Biochemist: The target is a nucleoside phosphorylase domain-containing protein, with this sequence: MILCAGRNETFDFAKPIGVGLIESAISLTKLILEEKPAFLFFVGTAGSYGNHQPFDLVYSHSAANIELCFLQNRCYTPLQNIVDVEKVHVSRGTIYPSPIVNSSNYITTDTTFANNMIEKNIELENMEFFSVVSVANHFHIPCSGLFVVTNYCDENAHLDFIHNHAQAKELITLHVEKNMKI

The starting minibinder is: MLKRIYELMKELKEEGIEDEEAKDIAVGILFNIIGYAFYKGDKASDEEIKSLIEEAIEDYDDEKIRKILRRFLN

Predicted complex (target, then binder):
Amino acid sequence: MILCAGRNETFDFAKPIGVGLIESAISLTKLILEEKPAFLFFVGTAGSYGNHQPFDLVYSHSAANIELCFLQNRCYTPLQNIVDVEKVHVSRGTIYPSPIVNSSNYITTDTTFANNMIEKNIELENMEFFSVVSVANHFHIPCSGLFVVTNYCDENAHLDFIHNHAQAKELITLHVEKNMKI
Amino acid sequence: MLKRIYELMKELKEEGIEDEEAKDIAVGILFNIIGYAFYKGDKASDEEIKSLIEEAIEDYDDEKIRKILRRFLN
Repeated sequence: MILCAGRNETFDFAKPIGVGLIESAISLTKLILEEKPAFLFFVGTAGSYGNHQPFDLVYSHSAANIELCFLQNRCYTPLQNIVDVEKVHVSRGTIYPSPIVNSSNYITTDTTFANNMIEKNIELENMEFFSVVSVANHFHIPCSGLFVVTNYCDENAHLDFIHNHAQAKELITLHVEKNMKI
Repeated sequence: MLKRIYELMKELKEEGIEDEEAKDIAVGILFNIIGYAFYKGDKASDEEIKSLIEEAIEDYDDEKIRKILRRFLN
């Protein structure tokens, strides 16, 4: 089952699960219970914390939910805030890196936050992938994600997203169609 | 390749592999190949992809499973 956020990020080959951590977790749980998919494949756009440039293609099965207060050593969590897919389902003999994708209900526009995330080996952000990986692990369903970068996480994030979004969607479509035929 | 996950699951089941094991094998090997293809983009050589497929197949201890995978991915 191929997934997307929906709204402006829709694809003919993907089921929308909603934008943000809450809606995507609820909608994905409902889809899993109804359809019992053998795998999940999330597709979408992402913001870069600095090491990836617009239109870079990134494949991942690793997600985080890191808050600003956690980076500042001003809070803690009893929850697992960095998750990976279960290895038995995805990555027997994996030989490629899995960049960590951070998710929150907010879009980062601050380069200081972005630089601190790079220092923690967290490369990208979106609004859903932490929920996707967490729900997939809850149901023991293999999952991964494909991301195309639209913007840096700086003061131009929204403008660059608007300018680059259509081309990023075309790249996602191209690569999914190419790899579905191989 | 994502559609081929269901085809490989079916072929494994036809050879007597249990449903959950057939799913784990089919998704595991094909996601590994797909993940490499996306990681390399257009820069992946056919020989690199073939070598990685063979390495991923060799991670399975069962020769019957390895033969099915080589036949399907050839």

Structural biologist: All the structures and binding changes here are computed predictions, not measurements.

Biochemist: In the first trial, does the binder replacement K23R leave the target bound more firmly than the starting design does?

Structural biologist: Yes, far more firmly in the prediction. In the binder's second helix, K23 rests against target A38. Arginine keeps that contact, reaches target P142 and hydrogen-bonds to the backbone of H140. Its longer reach and extra hydrogen-bond donors probably outweigh the nearby positive charge of target K87. This variant becomes the template, the design on which further replacements are made.

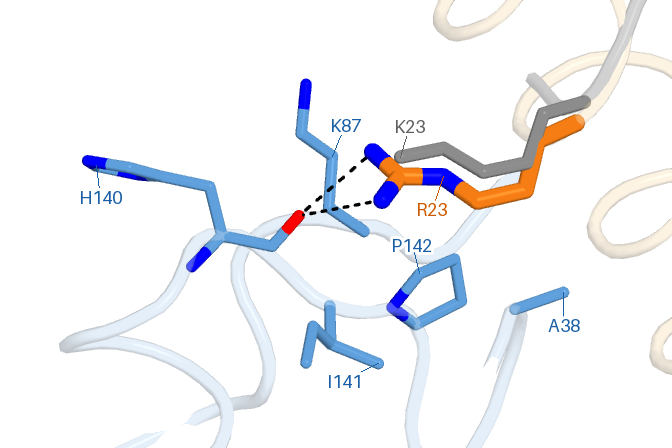
K23R beside target A38, K87, H140 and P142, with the old side chain gray, the new one orange and target residues blue. Each close-up shows one of several predicted models, with close polar atoms joined by dashes; some don't hold up in repeat predictions, and the text doesn't count them.

Biochemist: Should F31L be considered a downgrade from the template?

Structural biologist: Yes, a large predicted downgrade. Midway along helix 2, the binder's F31 ring lies against target strand residues F39, F41, C143 and S144. Leucine gives up that packing and has only a hydrogen bond from its backbone to target Y59. Being hydrophobic is apparently not enough here.

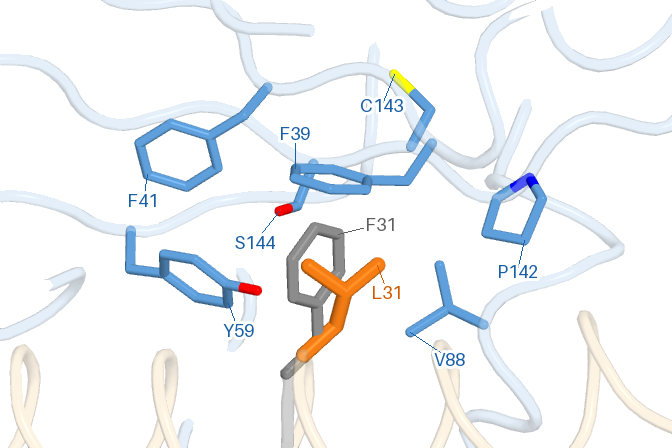
F31L with target F39, F41, Y59, C143 and S144.

Biochemist: Would E55F hurt the binder's grip?

Structural biologist: Yes, predicted binding weakens sharply. E55, in binder helix 3, touches target G93. With phenylalanine the binder cannot be placed reliably, so contacts cannot explain the loss.

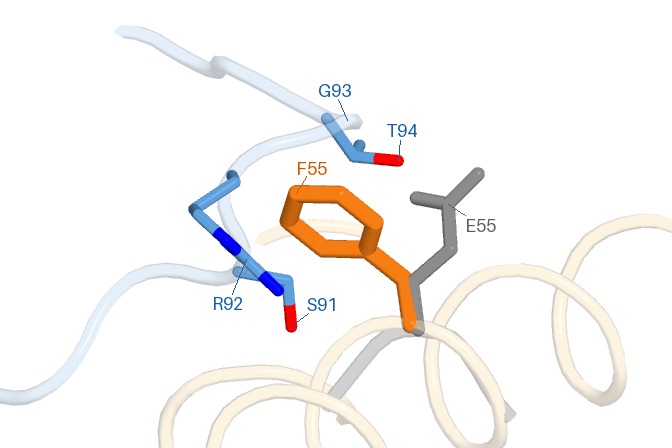
E55F laid onto the template's pose, near target S91, R92, G93 and T94.

Biochemist: Does Y39L weaken or strengthen binding?

Structural biologist: It greatly weakens modelled binding. Binder Y39, late in helix 2, sits against target loop residues Y96 and P97, whereas leucine only grazes Y96. That loop seems to need the broad aromatic face.

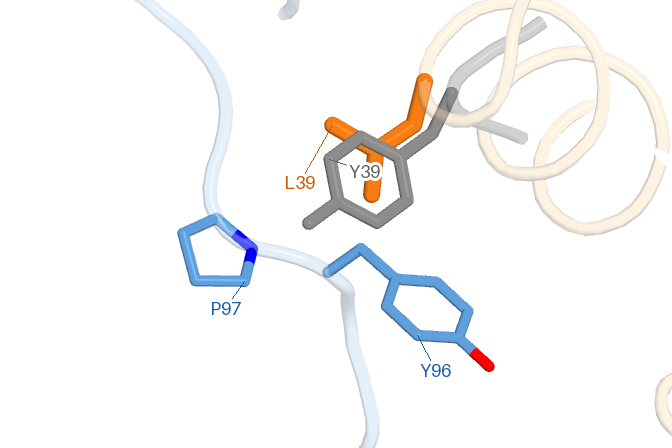
Y39L beside target Y96 and P97.

Biochemist: What does F31Y do to affinity?

Structural biologist: It lowers predicted affinity substantially. Tyrosine still meets target C143 and S144 and adds hydrogen bonds to the backbone of L40 and P142, but loses the ring's contacts with F39 and F41. The new bonds may not repay the lost packing and the cost of taking a hydroxyl out of water.

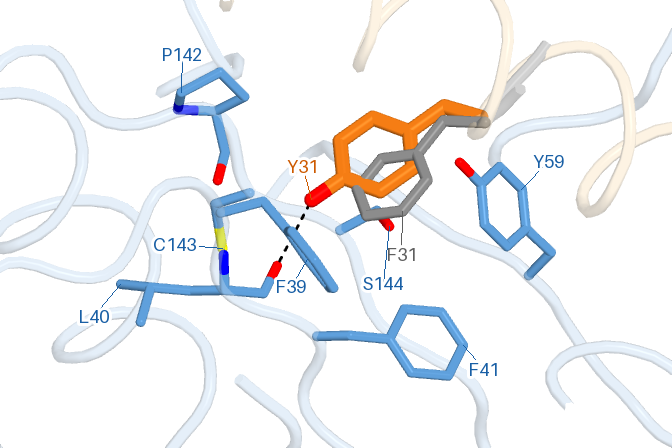
F31Y among target F39, L40, F41, P142, C143 and S144.

Biochemist: Does I5T+G35D hold the target more firmly than the template does?

Structural biologist: No, much less firmly, by the prediction. Binder I5, in helix 1, leans on target F39, which threonine hardly reaches. Binder G35, in helix 2, just brushes target Y59 and Y96; aspartate hydrogen-bonds to both, plus H61 and S144. However, the binder shifts and its L2 loses hydrophobic contacts. Making room for aspartate could cause that, but neither replacement is tested alone.

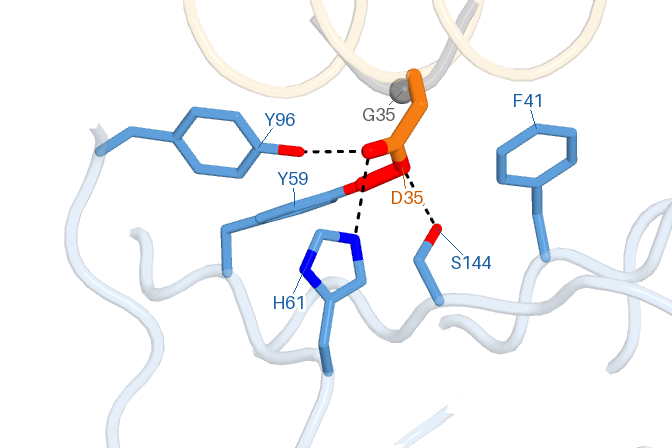
G35D with the old binder laid onto the new pose, near target Y59, H61, Y96 and S144.

Biochemist: Is F31Y+E58Q a step down from the template?

Structural biologist: Yes, a big step down in computed binding. Tyrosine again bonds to the backbone of target L40 and loses F41, although it keeps F39 this time. In binder helix 3, glutamine loses the faint contact E58 has with target R92. Since F31Y alone does badly, it could account for the result.

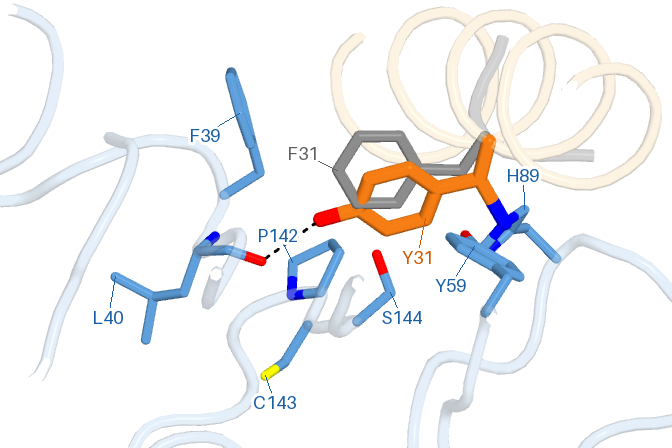
F31Y with target F39, L40, H89, P142, C143 and S144.

Biochemist: Would G35F loosen the binder's hold?

Structural biologist: Yes, binding is expected to be far weaker. Glycine lightly touches target Y59 and Y96, and the variant has no dependable bound arrangement. A bulky ring may not fit where the helix passes so close, though that is only an inference.

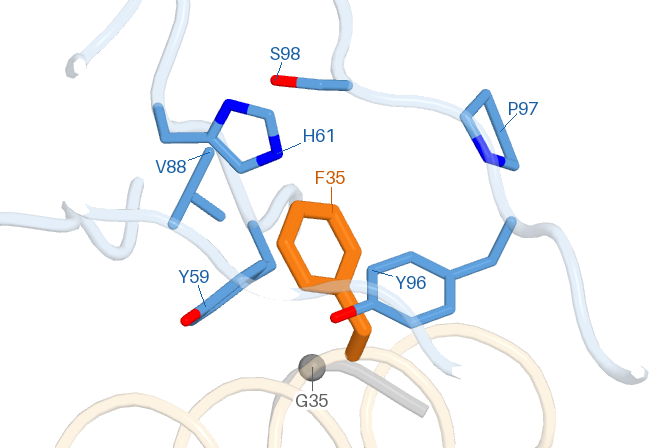
G35F laid onto the template's pose, near target Y59, H61, V88 and Y96.

Biochemist: Does V27K strengthen binding or weaken it?

Structural biologist: It weakens predicted binding severely. Binder V27, in helix 2, nestles against target F39 and P142, while lysine reaches only A38. The binder moves, and its L2 leaves target I2, F39 and M180. A long, charged side chain probably suits this nonpolar patch poorly.

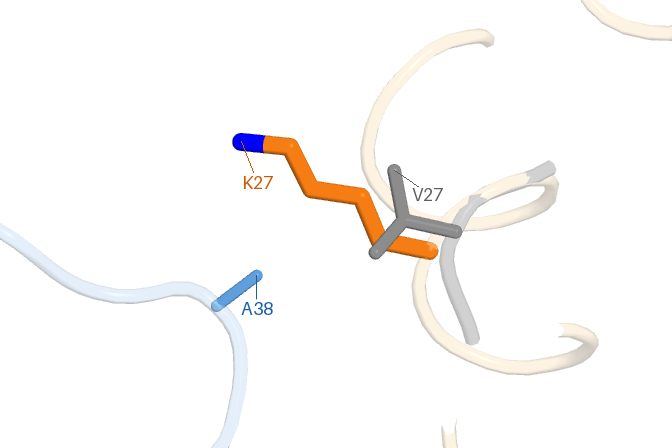
V27K near target A38, with the old binder laid onto the new pose.

Biochemist: How does I5R+E58D affect affinity?

Structural biologist: Computed affinity falls steeply. In the template, binder I5 contacts target F39 and binder E58 skims target R92. The variant's placement is too uncertain to reveal new contacts or say which replacement is responsible.

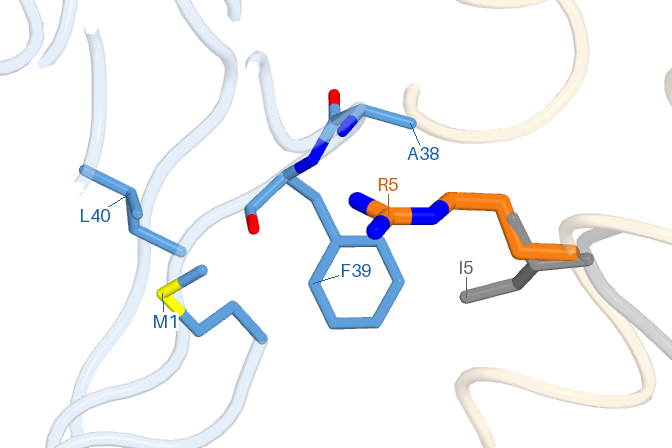
I5R laid onto the template's pose, near target M1, A38, F39 and L40.

Biochemist: Is the target bound more firmly with F31I+Y39S?

Structural biologist: No, far less firmly in the model. The binder repositions: isoleucine meets target H61, V85 and V90 instead of the patch around F39 and C143, and serine meets target P99 instead of Y96 and P97. Binder R23 also loses its bond to target H140. Removing both rings plausibly removes two anchors.

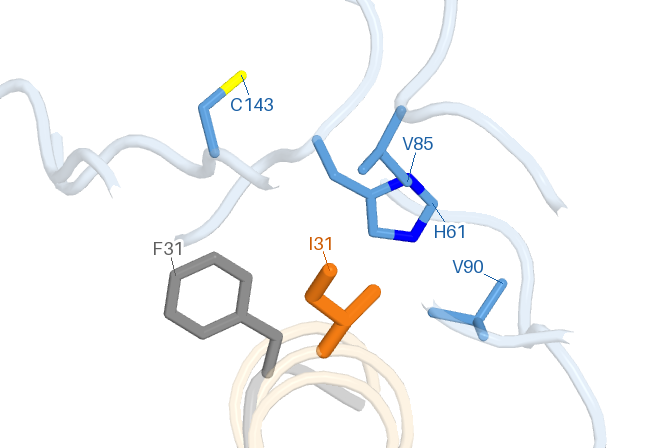
F31I with the old binder laid onto the new pose, near target H61, V85, V90 and C143.

Biochemist: Does Y6H+K43A count as a downgrade?

Structural biologist: No, it is a predicted upgrade. In binder helix 1, Y6 touches target F39, while histidine has no lasting contact. In the binder loop after helix 2, K43 has no steady partner, but alanine settles against target K178. Removing a positive charge near that lysine may help, though the two effects are not separated. Both replacements join K23R in the template.

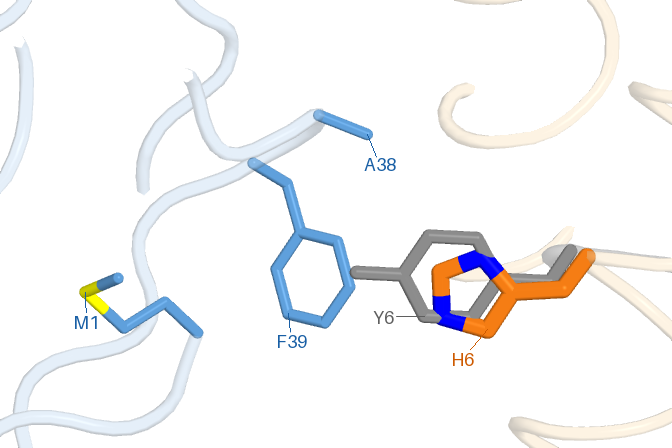
Y6H near target M1, A38 and F39.

Biochemist: Would F31Y+F38M hurt the grip of this template?

Structural biologist: Yes, the modelled grip is much weaker. Tyrosine bonds to the backbone of target L40 but loses F39. Binder F38, in helix 2, spans target F41, L57, Y59, L146, H175 and N179; methionine retains only L57, Y59 and L146. That thinner packing may add to the harm F31Y does alone.

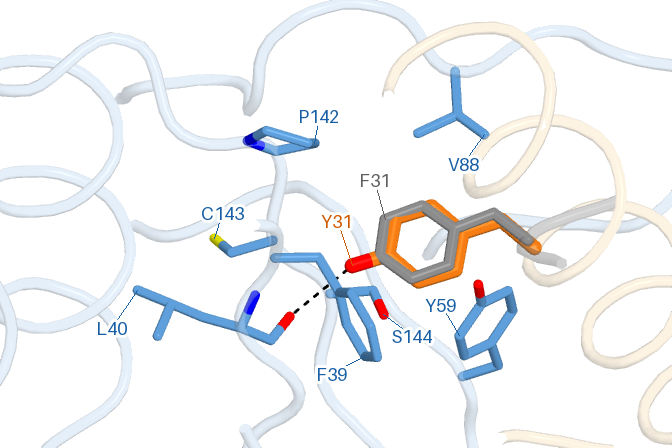
F31Y with target F39, L40, V88, P142, C143 and S144.

Biochemist: Does I5M weaken or strengthen binding?

Structural biologist: It strengthens predicted binding. In the current template, binder I5 no longer has a steady contact, and methionine restores the link from helix 1 to target F39. Its longer, flexible, nonpolar side chain probably bridges the gap. I5M is carried into the template.

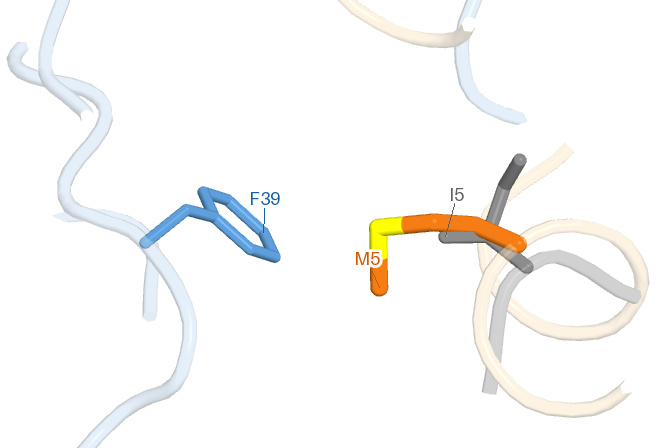
I5M beside target F39.

Biochemist: What does H6Y+L52F do to affinity?

Structural biologist: Nothing meaningful; predicted affinity holds steady. Binder H6 has no stable contact, and tyrosine only brushes target A38 and F39. At binder position 52, in helix 3, neither side chain engages the target consistently. The template stays as it is.

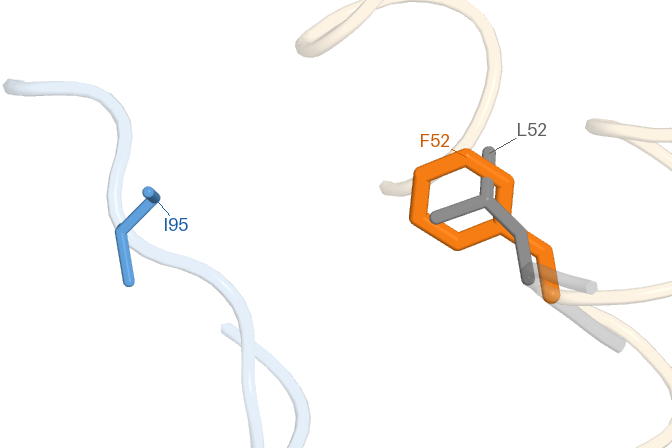
L52F near target I95.

Biochemist: On this template, does F31L leave the target more firmly bound?

Structural biologist: No, the prediction is again far less firm. Binder F31 now contacts target F39, V88, P142, C143 and S144. Leucine keeps only P142, and its backbone hydrogen bond goes to target Y59 instead of Y96. The flat ring seems to fill this site much better than a branched chain.

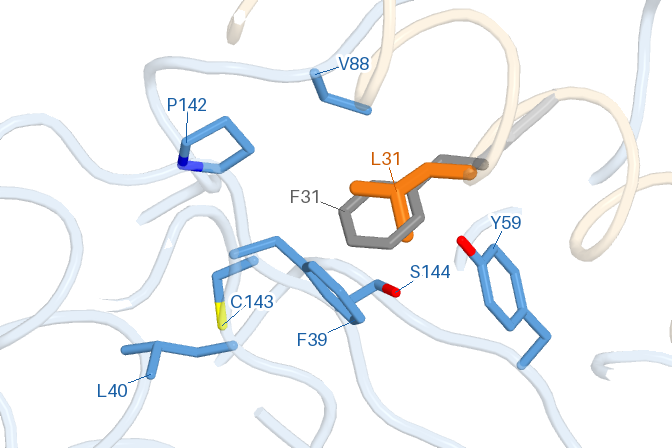
F31L among target F39, Y59, V88, P142, C143 and S144.

Biochemist: Should we regard R23H+D42N as a downgrade?

Structural biologist: Yes, a major one in predicted binding. Binder R23 bonds to the backbone of target H140, and binder loop residue D42 forms a salt bridge with target K178. Histidine is shorter and asparagine is uncharged, so both links may suffer, but the variant gives no trustworthy arrangement to confirm it.

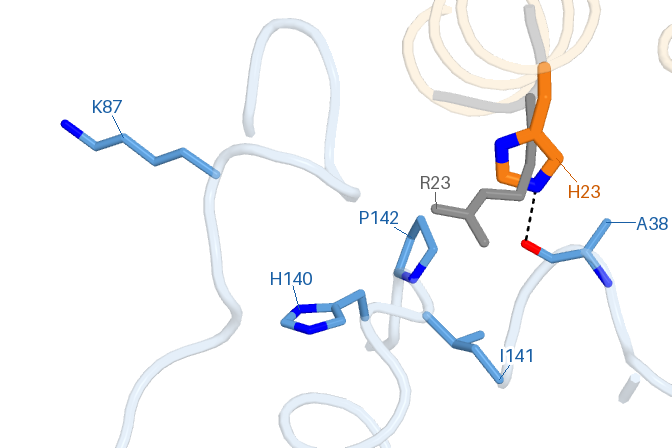
R23H near target A38, K87, H140, I141 and P142.

Biochemist: Would D46E hurt the binder's grip?

Structural biologist: No, binding is expected to hold steady. Neither acidic side chain makes a lasting target contact from this spot in helix 3, and the replacement is not kept.

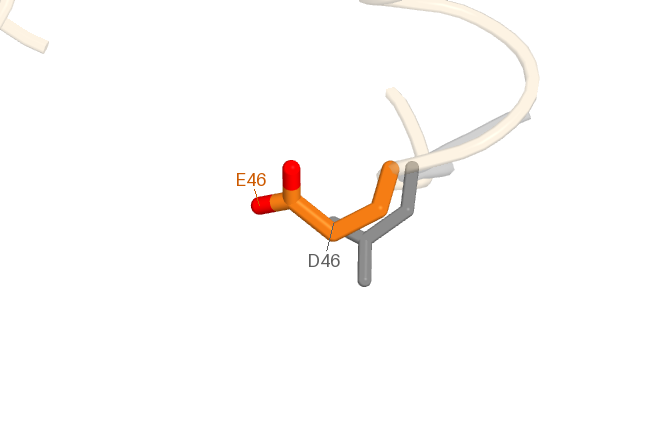
D46E, with no target residue close enough to be drawn.

Biochemist: Which design is best overall?

Structural biologist: It is I5M+Y6H+K23R+K43A, predicted to bind far better than the start, with a confidently modelled interface: MLKRMHELMKELKEEGIEDEEARDIAVGILFNIIGYAFYKGDAASDEEIKSLIEEAIEDYDDEKIRKILRRFLN

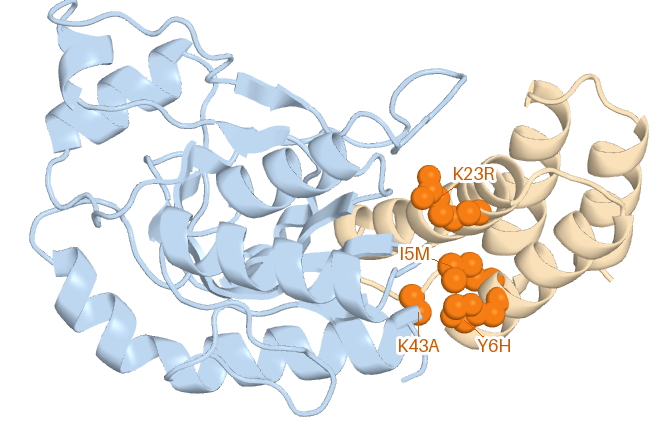
The final complex, with the target pale blue, the binder pale orange and side chains that differ from the start as orange spheres.

Biochemist: So what does this target want from a binder?

Structural biologist: The predictions favor an aromatic face on binder helix 2. That means phenylalanine at 31 against target F39, P142, C143 and S144, and tyrosine at 39 against target Y96 and P97. Binder F38 also packs widely, around target L57, Y59 and L146, though it is never changed alone. Nearby, the favored binder residues are nonpolar valine at 27, tiny glycine at 35 and long, hydrophobic methionine at 5.

At the edges, the predictions favor binder R23 reaching the backbone of target H140. The best design also has acidic D42 and small A43 beside target K178, although the evidence for each comes from paired replacements. Binder positions 6, 46 and 52 appear more tolerant.

They argue against leucine or tyrosine at binder position 31, leucine at 39, lysine at 27 and phenylalanine at 35 or 55, and less certainly against polar side chains at 5 or aspartate at 35. In the middle of this interface, they favor preserving close hydrophobic packing over adding hydrogen bonds.